Our target was FliS from Bacillales, the chaperone that holds flagellin subunits in the cytoplasm until they are exported. The binder was a nanobody of 117 residues, numbered straight along the chain.

The target, possibly one domain of the full protein, reads: MIQSQRNKYMENTVQNATPAQLLIMLIDGATRFCKMGISAIEQKNHAEANLNLGKVQDIVSELIITLDRESSVADGLLRLYEYFNFRLTEANIQKKVEPAQEVLGYLLELKEVWIQAAKSSLAGPAASNVLQHG

The nanobody we began with reads: QVQLVESGGGLVQSGDSLRLSCTASGRISGLFLMGWYRQAPGKRRELVADIFGADYKIYADSVKGRFTISRDNTKDTVYLQMNSLKPEDTAVYYCNAFDLSSLKEYWGKGTQVTVSS

Predicted starting complex, target first:
């Protein structure tokens, strides 16, 4: 009963989130795992680096799968996400922080884009029209 | 707004070299990606070369080993060095940029490259 109520509450919360809010949640998760992967590389903990950088790639794969391919920005976002996967693989294979630090910087910038979209209310998802230039 | 201006196109003979340049003007911080596409008459626009973030480069198979993309220190200008040109390289070459901060793609007006036999 308690677990059933918690699951219902979580389902209602996700269903009520705007597309931009959902993307911010995904990017926040990717950011946390990317930071943990970087820390693991610095500590020479290869198992934790593999785990955490792999989780970032799982989230990037979700962003690719959910991308609206008819959006005017879809091609640019796809090129960005594929670049993320390439650099995360480089960081993991070579145990270098610099490629992962670059991805982290782009994730934080992308998060800011979606925060601005959420402030404009009903601006739509990452796979649809983005905010106009300002 | 960002504007892209290409230069360096022209008519050359097979085996010659050309260097294209593309300069971005306006708000350019956050340009994740700059690159070159080309369109020959009756064909679709195709990727030639991209330069990403920390100087990662991708080339079309047809130009690999002959063309080199590079970016200047300010990252507002991208170059395409085209060596060993072939008649098949004849096309309008377009500069392309993707601005992460706005999620906006920009295209130049193009510059003609013609390679005669």
């Amino acid at each position: 009963m308690i677990q059933s109520q918690r699951n219902k509450y979580m389902e209602n919360t996700v269903q009520n989130a705007t597309p931009a809010q959902l993307l911010i949640m995904l990017i926040d998760g990717a950011t946390r795992f990317c930071k943990m992967g970087i820390s693991a590389i610095e500590q020479k903990n290869h198992a934790e680096a593999n785990l955490n950088l792999g989780k970032v790639q799982d989230i990037v794969s979700e962003l690719i799968i959910t991308l609206d391919r008819e959006s005017s920005v879809a091609d640019g976002l796809l090129r960005l996400y594929e670049y993320f996967n390439f650099r995360l693989t480089e960081a993991n294979i070579q145990k270098k922080v610099e490629p992962a630090q670059e991805v982290l910087g782009y994730l934080l910038e992308l998060k800011e884009v979606w925060i601005q979209a959420a402030k404009s209310s009903l601006a739509g998802p990452a796979a649809s029209n983005v905010l106009q230039h300002g | 707004q960002v504007q892209l201006v290409e230069s360096g196109g022209g008519l050359v003979q097979s085996g010659d070299s050309l260097r294209l340049s593309c300069t971005a003007s306006g708000r350019i911080s956050g340009l994740f990606l700059m690159g070159w596409y080309r369109q020959a008459p009756g064909k679709r626009r195709e990727l030639v070369a991209d330069i990403f973030g920390a100087d990662y480069k991708i080339y079309a198979d047809s130009v690999k080993g002959r063309f080199t993309i590079s970016r200047d220190n300010t990252k507002d200008t991208v170059y395409l060095q085209m060596n060993s040109l072939k008649p098949e390289d004849t096309a309008v070459y377009y500069c392309n940029a993707f601005d992460l901060s706005s999620l906006k793609e920009y295209w130049g007006k193009g510059t003609q490259v013609t390679v005669s036999s």

Everything here, the structures as well as the verdicts on whether a change helped, hurt or did nothing, was computed; nothing was measured.

The site was a mostly helical face of FliS. Greasy and aromatic residues ran across it: Val73, Leu77, Leu80, Tyr83, Phe86, Tyr106, Leu110, Val113 and Trp114. Charges sat among them: Asp75, Arg79, Arg87 and Glu109. In the starting model, the binder's Asp50 and Glu105 both formed salt bridges with target Arg79. Its Phe32, Phe52, Leu100 and Leu103 lay against the greasier parts. Each round changed the best design so far, which I'll call the template.

Round one was L103N, in CDR3, and it was predicted to weaken binding to the target by a wide margin. In the template, the binder's Leu103 sat against target Val113 and Trp114. With Asn there, the model found no placement it could trust. A likely reason is that a polar amide is a poor match for such a greasy spot. The template stayed as it was.

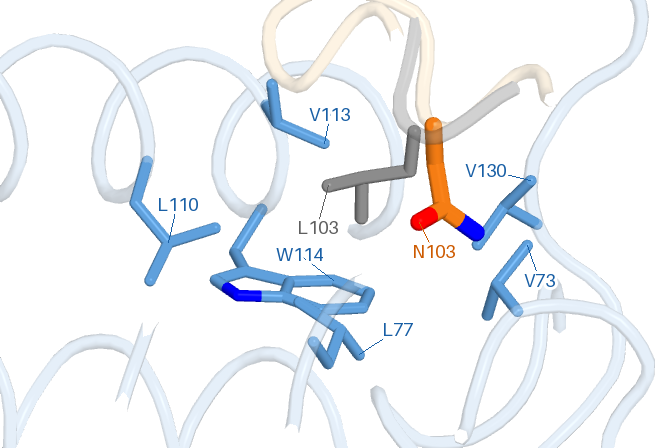
L103N laid onto the earlier design's pose, near target Val113 and Trp114, with the old side chain gray, the new one orange and the target's residues blue. In every panel, a dashed line is a polar contact in that particular model; some don't hold up in repeat predictions, and the text doesn't count them.

Round two: flagging I58F + L103F + E105L — probably tighter than the template. Phe58, in CDR2, picked up target Arg79. Phe103 kept Val113 and Trp114 and added Val73 and Leu77. Leu105 gave up Glu105's salt bridge with Arg79 and settled by Val73, Asp75 and Gly76. Binder Arg45 also gained a salt bridge with target Asp75, while some hydrogen bonds elsewhere disappeared. More greasy contact probably helped, but the three changes can't be separated. All three went into the template.

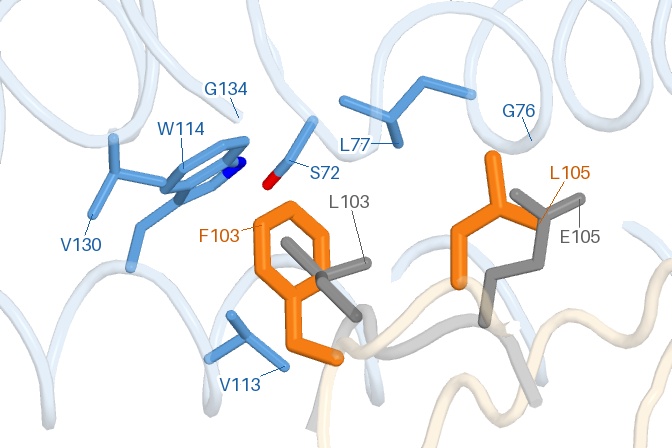
L103F and E105L beside target Leu77, Val113 and Trp114.

Round three paired L31F, in CDR1, with S102L, in CDR3. By the model's reckoning, the L31F + S102L variant was a stronger binder than the template. Neither position had a steady contact with the target, before or after, so the contacts don't explain the gain, and we can't say which change mattered. Both were kept.

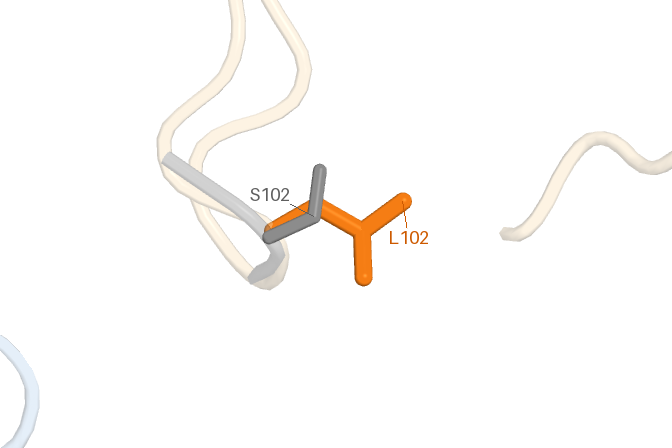
S102L, with no target residue close enough to be drawn.

Round four moved to CDR2 with D50A + F52Y, and that variant was predicted to show much weaker binding than the template. Asp50 had held a salt bridge with target Arg79; Ala50 touched nothing steadily. Tyr52 stayed on Tyr83 and reached Arg79, but lost Leu80 and Tyr106. Phe58 also let go of Arg79. The missing negative charge opposite an arginine is a reasonable suspect, though the pair doesn't prove it. The template stood.

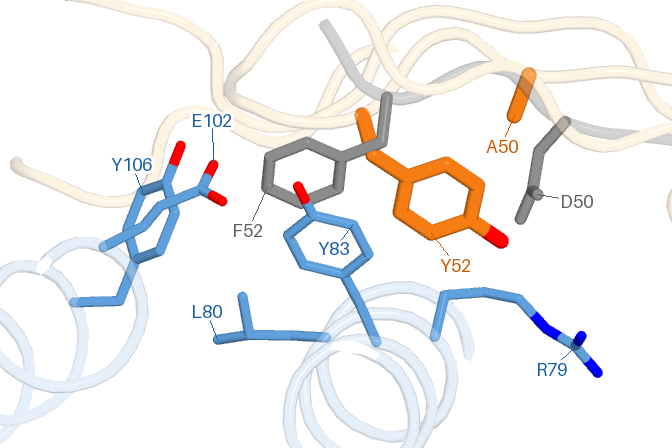
D50A and F52Y near target Arg79, Leu80, Tyr83 and Tyr106.

Round five was L33R + F103Y + L105F, predicted to weaken binding to the target severely. In the template, Leu33 lay on target Arg79, Phe103 on Val73, Leu77 and Val113, and Leu105 on Val73, Asp75 and Gly76. None of the replacements had a trustworthy placement. Arg33 would have put a positive charge near Arg79, which may have hurt, but any of the three could be to blame. Nothing was kept.

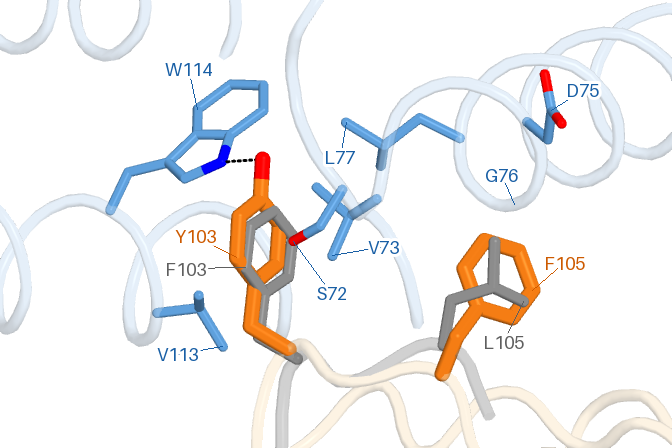
F103Y and L105F around target Val73, Leu77, Val113 and Trp114.

Round six: flagging F58V — probably looser than the template. This one stood alone, so it isolates the position. Phe58 had packed against target Arg79, and Val58 had no steady contact. Phe52 moved onto Arg79, but the salt bridge between binder Arg45 and target Asp75 was lost. The smaller side chain presumably covered too little. Phe58 stayed.

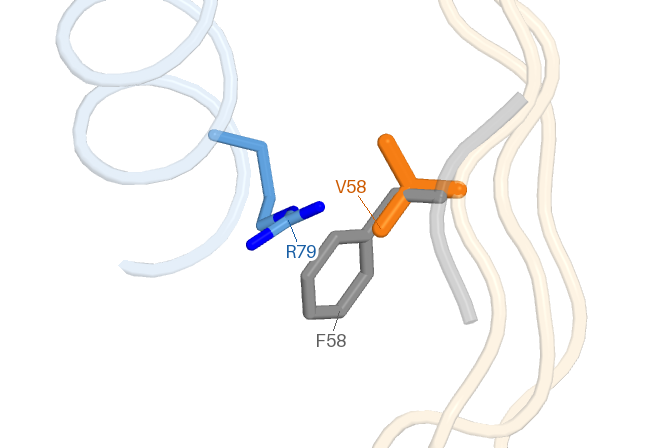
F58V beside target Arg79.

Round seven combined F32Q, in CDR1, with F58I. By the model's reckoning, the F32Q + F58I variant was a weaker binder than the template. Phe32 had touched target Leu80 and Tyr106; Gln32 kept only Tyr106. Ile58, like Val58 before it, lost Arg79, even though Tyr37, Phe52 and Asn96 all gained contacts there. Since a smaller residue at 58 had already been predicted to cost binding on its own, the Gln can't be judged from this pair. The template stood.

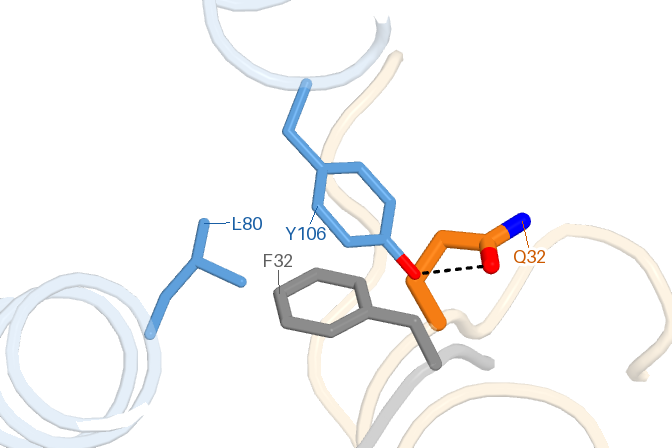
F32Q near target Leu80 and Tyr106.

Round eight was K57T + F103G, and the variant was expected to show weaker binding than the template. Position 57, in CDR2, had no steady target contact either way. At 103, the glycine left only a faint touch on Val73 and Val113 where the ring had also covered Leu77. Phe98 came away from Val73 too. Losing the side chain at 103 is the likelier cause, though the pair leaves some doubt. Neither change was kept.

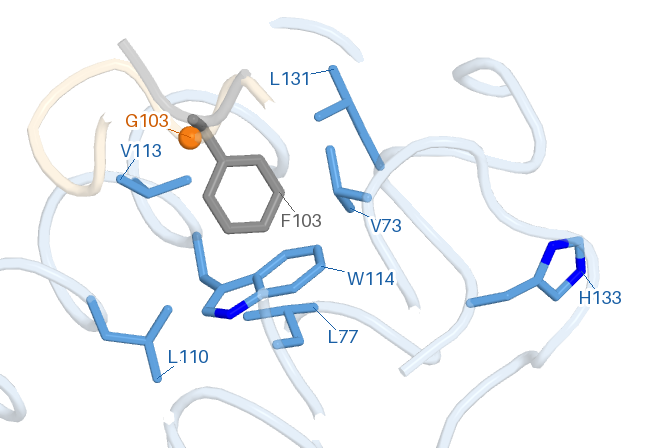
F103G near target Val73, Leu77, Val113 and Trp114.

Round nine was D50Q + S101R + F103Y, predicted to weaken binding to the target drastically. Asp50's salt bridge with Arg79 was at stake, along with a hydrogen bond from Ser101's backbone to target Glu109 and the greasy contacts of Phe103. The model gave no dependable position for any of the new side chains. Gln is neutral, so it could not have replaced Asp's charge, but the blame stays shared. The template was unchanged.

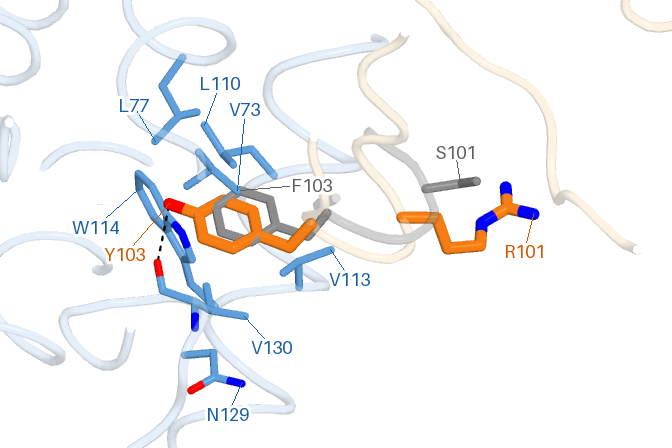
S101R and F103Y near target Val73, Leu77, Val113 and Trp114.

Round ten: flagging F32V — probably much tighter than the template. Val32 held on to target Tyr106 but gave up Leu80, while Phe52 gained Arg79 and Leu33 lost it. That is a modest reshuffle, and it doesn't account for so large a predicted gain. What we can say is that a smaller, still greasy residue was favored over Phe here. F32V joined the template.

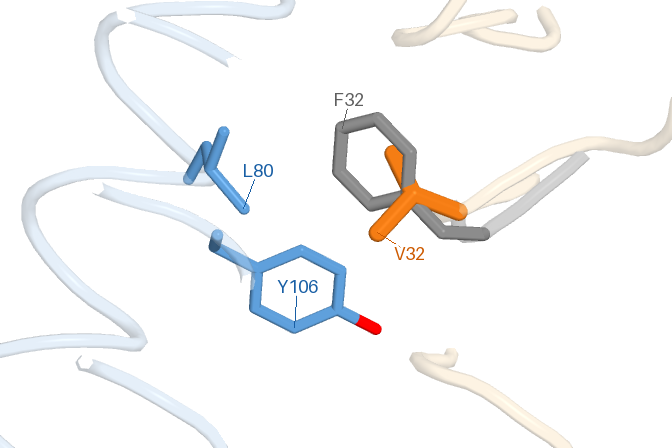
F32V near target Leu80 and Tyr106.

Round eleven tested D50F. By the model's reckoning, the D50F variant was a far weaker binder than the template. Asp50 had both packed on target Arg79 and held a salt bridge with it, and with Phe the model lost any reliable pose. This time nothing else had changed, so the verdict belongs to position 50. A likely reason is that a ring brings no negative charge to pair with the arginine. Asp50 stayed.

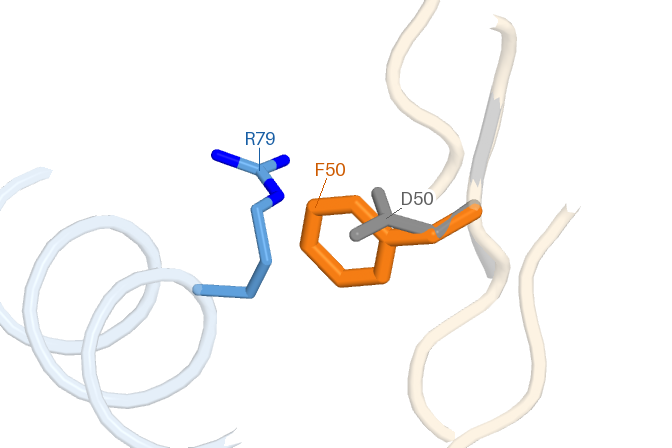
D50F laid onto the earlier design's pose, beside target Arg79.

Round twelve was F103N, and the variant was predicted to show far weaker binding than the template. Phe103 had been sitting among target Val73, Leu77, Val113 and Trp114. Asn103 had no believable placement, just as when Asn replaced Leu here in round one. Polarity in a greasy pocket again seems the simplest reading. Phe103 stayed.

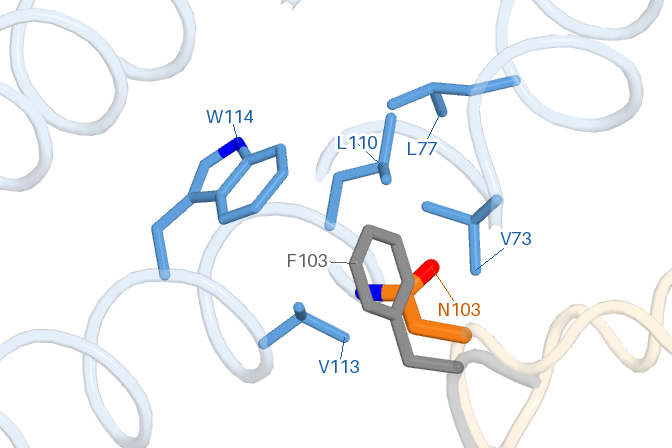
F103N laid onto the earlier design's pose, near target Val73, Leu77, Val113 and Trp114.

Round thirteen was F52V + L100D, predicted to weaken binding to the target. Val52 kept Tyr83 but lost Arg79 and Leu80. Asp100, in CDR3, kept Tyr106 but lost Leu80 and Leu110, and its negative charge sat close to target Glu109, also negative. Tyr56 lost its hydrogen bond to Arg87 as well. That meeting of like charges probably didn't help, but the pair can't be split. Neither was kept.

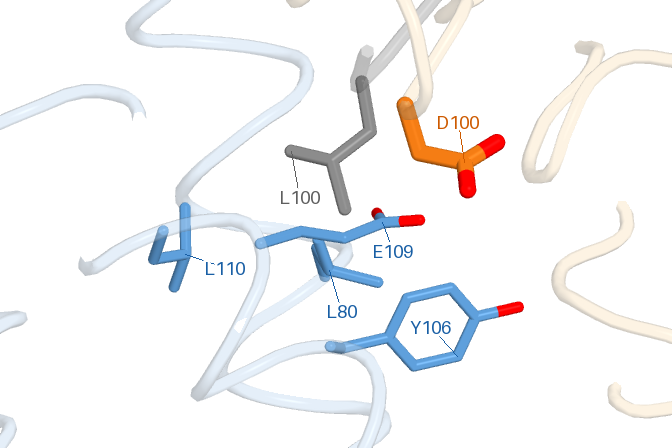
L100D near target Leu80, Tyr106, Glu109 and Leu110.

Round fourteen: flagging L105N — probably looser than the template. Asn105 did gain something, a hydrogen bond from its side chain to the backbone of target Ser72. It kept Val73 but lost Asp75 and Gly76. The new bond presumably didn't make up for the packing given away. Leu105 stayed.

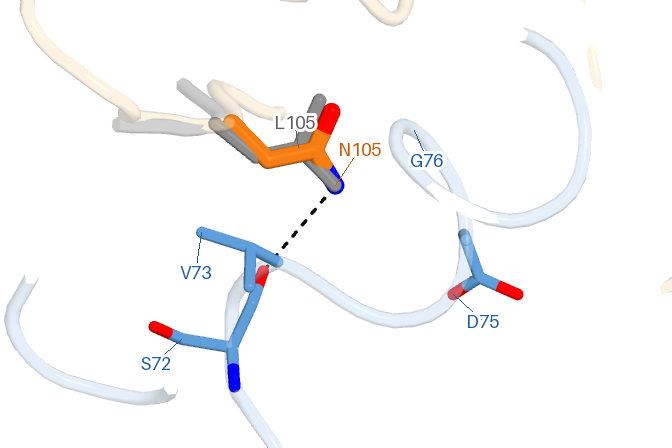
L105N near target Ser72, Val73, Asp75 and Gly76.

Round fifteen was F103S. By the model's reckoning, the F103S variant was a far weaker binder than the template. Ser103 only grazed target Val73 and Val113; Leu77 and Trp114 were left without it. Ser is small and polar, and both traits probably count against it here. The template stood.

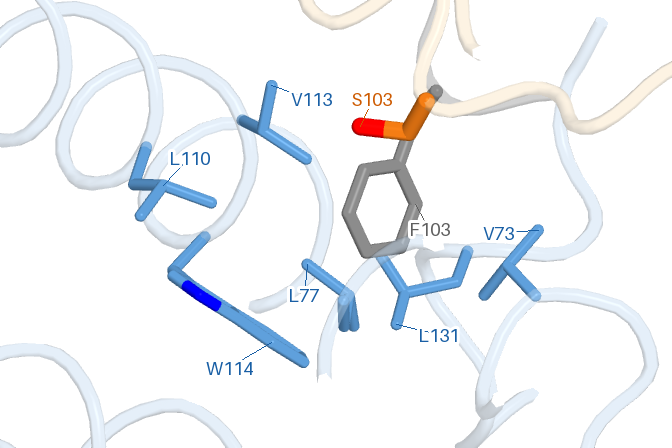
F103S near target Val73, Leu77, Val113 and Trp114.

So the best design overall was the one from round ten, carrying I58F, L103F, E105L, L31F, S102L and F32V, and predicted to bind far better than the start: QVQLVESGGGLVQSGDSLRLSCTASGRISGFVLMGWYRQAPGKRRELVADIFGADYKFYADSVKGRFTISRDNTKDTVYLQMNSLKPEDTAVYYCNAFDLSLFKLYWGKGTQVTVSS

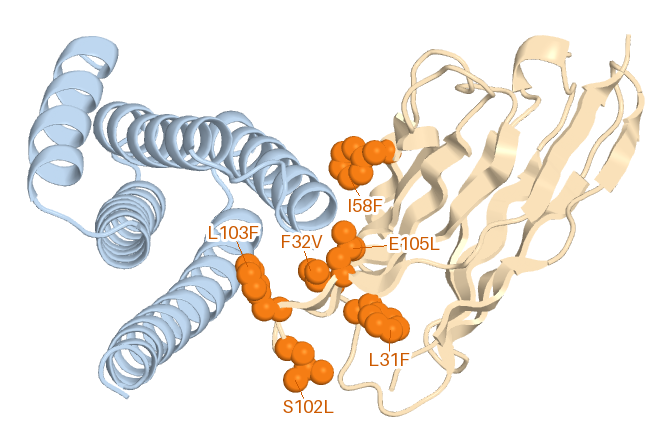
The whole final complex, target pale blue and binder pale orange, with the side chains that differ from the start as orange spheres.

What did this target want, as far as the predictions go? First, a large greasy side chain at 103, with Phe the best supported, against Val73, Leu77, Val113 and Trp114. Asn and Ser each scored poorly there alone; Gly and Tyr appeared only in losing combinations. Second, Asp at 50 for Arg79: Phe lost out alone, and Ala and Gln did so in company. Third, Leu at 105, where Asn did worse, and Phe at 58, where Val did worse.

At 32, Val was favored over Phe, for reasons the contacts don't show. Phe52 and Leu100 look worth keeping for Leu80, Tyr83 and Tyr106, though they were only tested alongside other changes. In the final model, Arg45 paired with Asp75, and Tyr56 reached Phe86 and Arg87; neither was changed directly. The predictions favor avoiding polar or shrunken side chains in the greasy pocket, the loss of the negative charge facing Arg79, and, more tentatively, a negative charge near Glu109.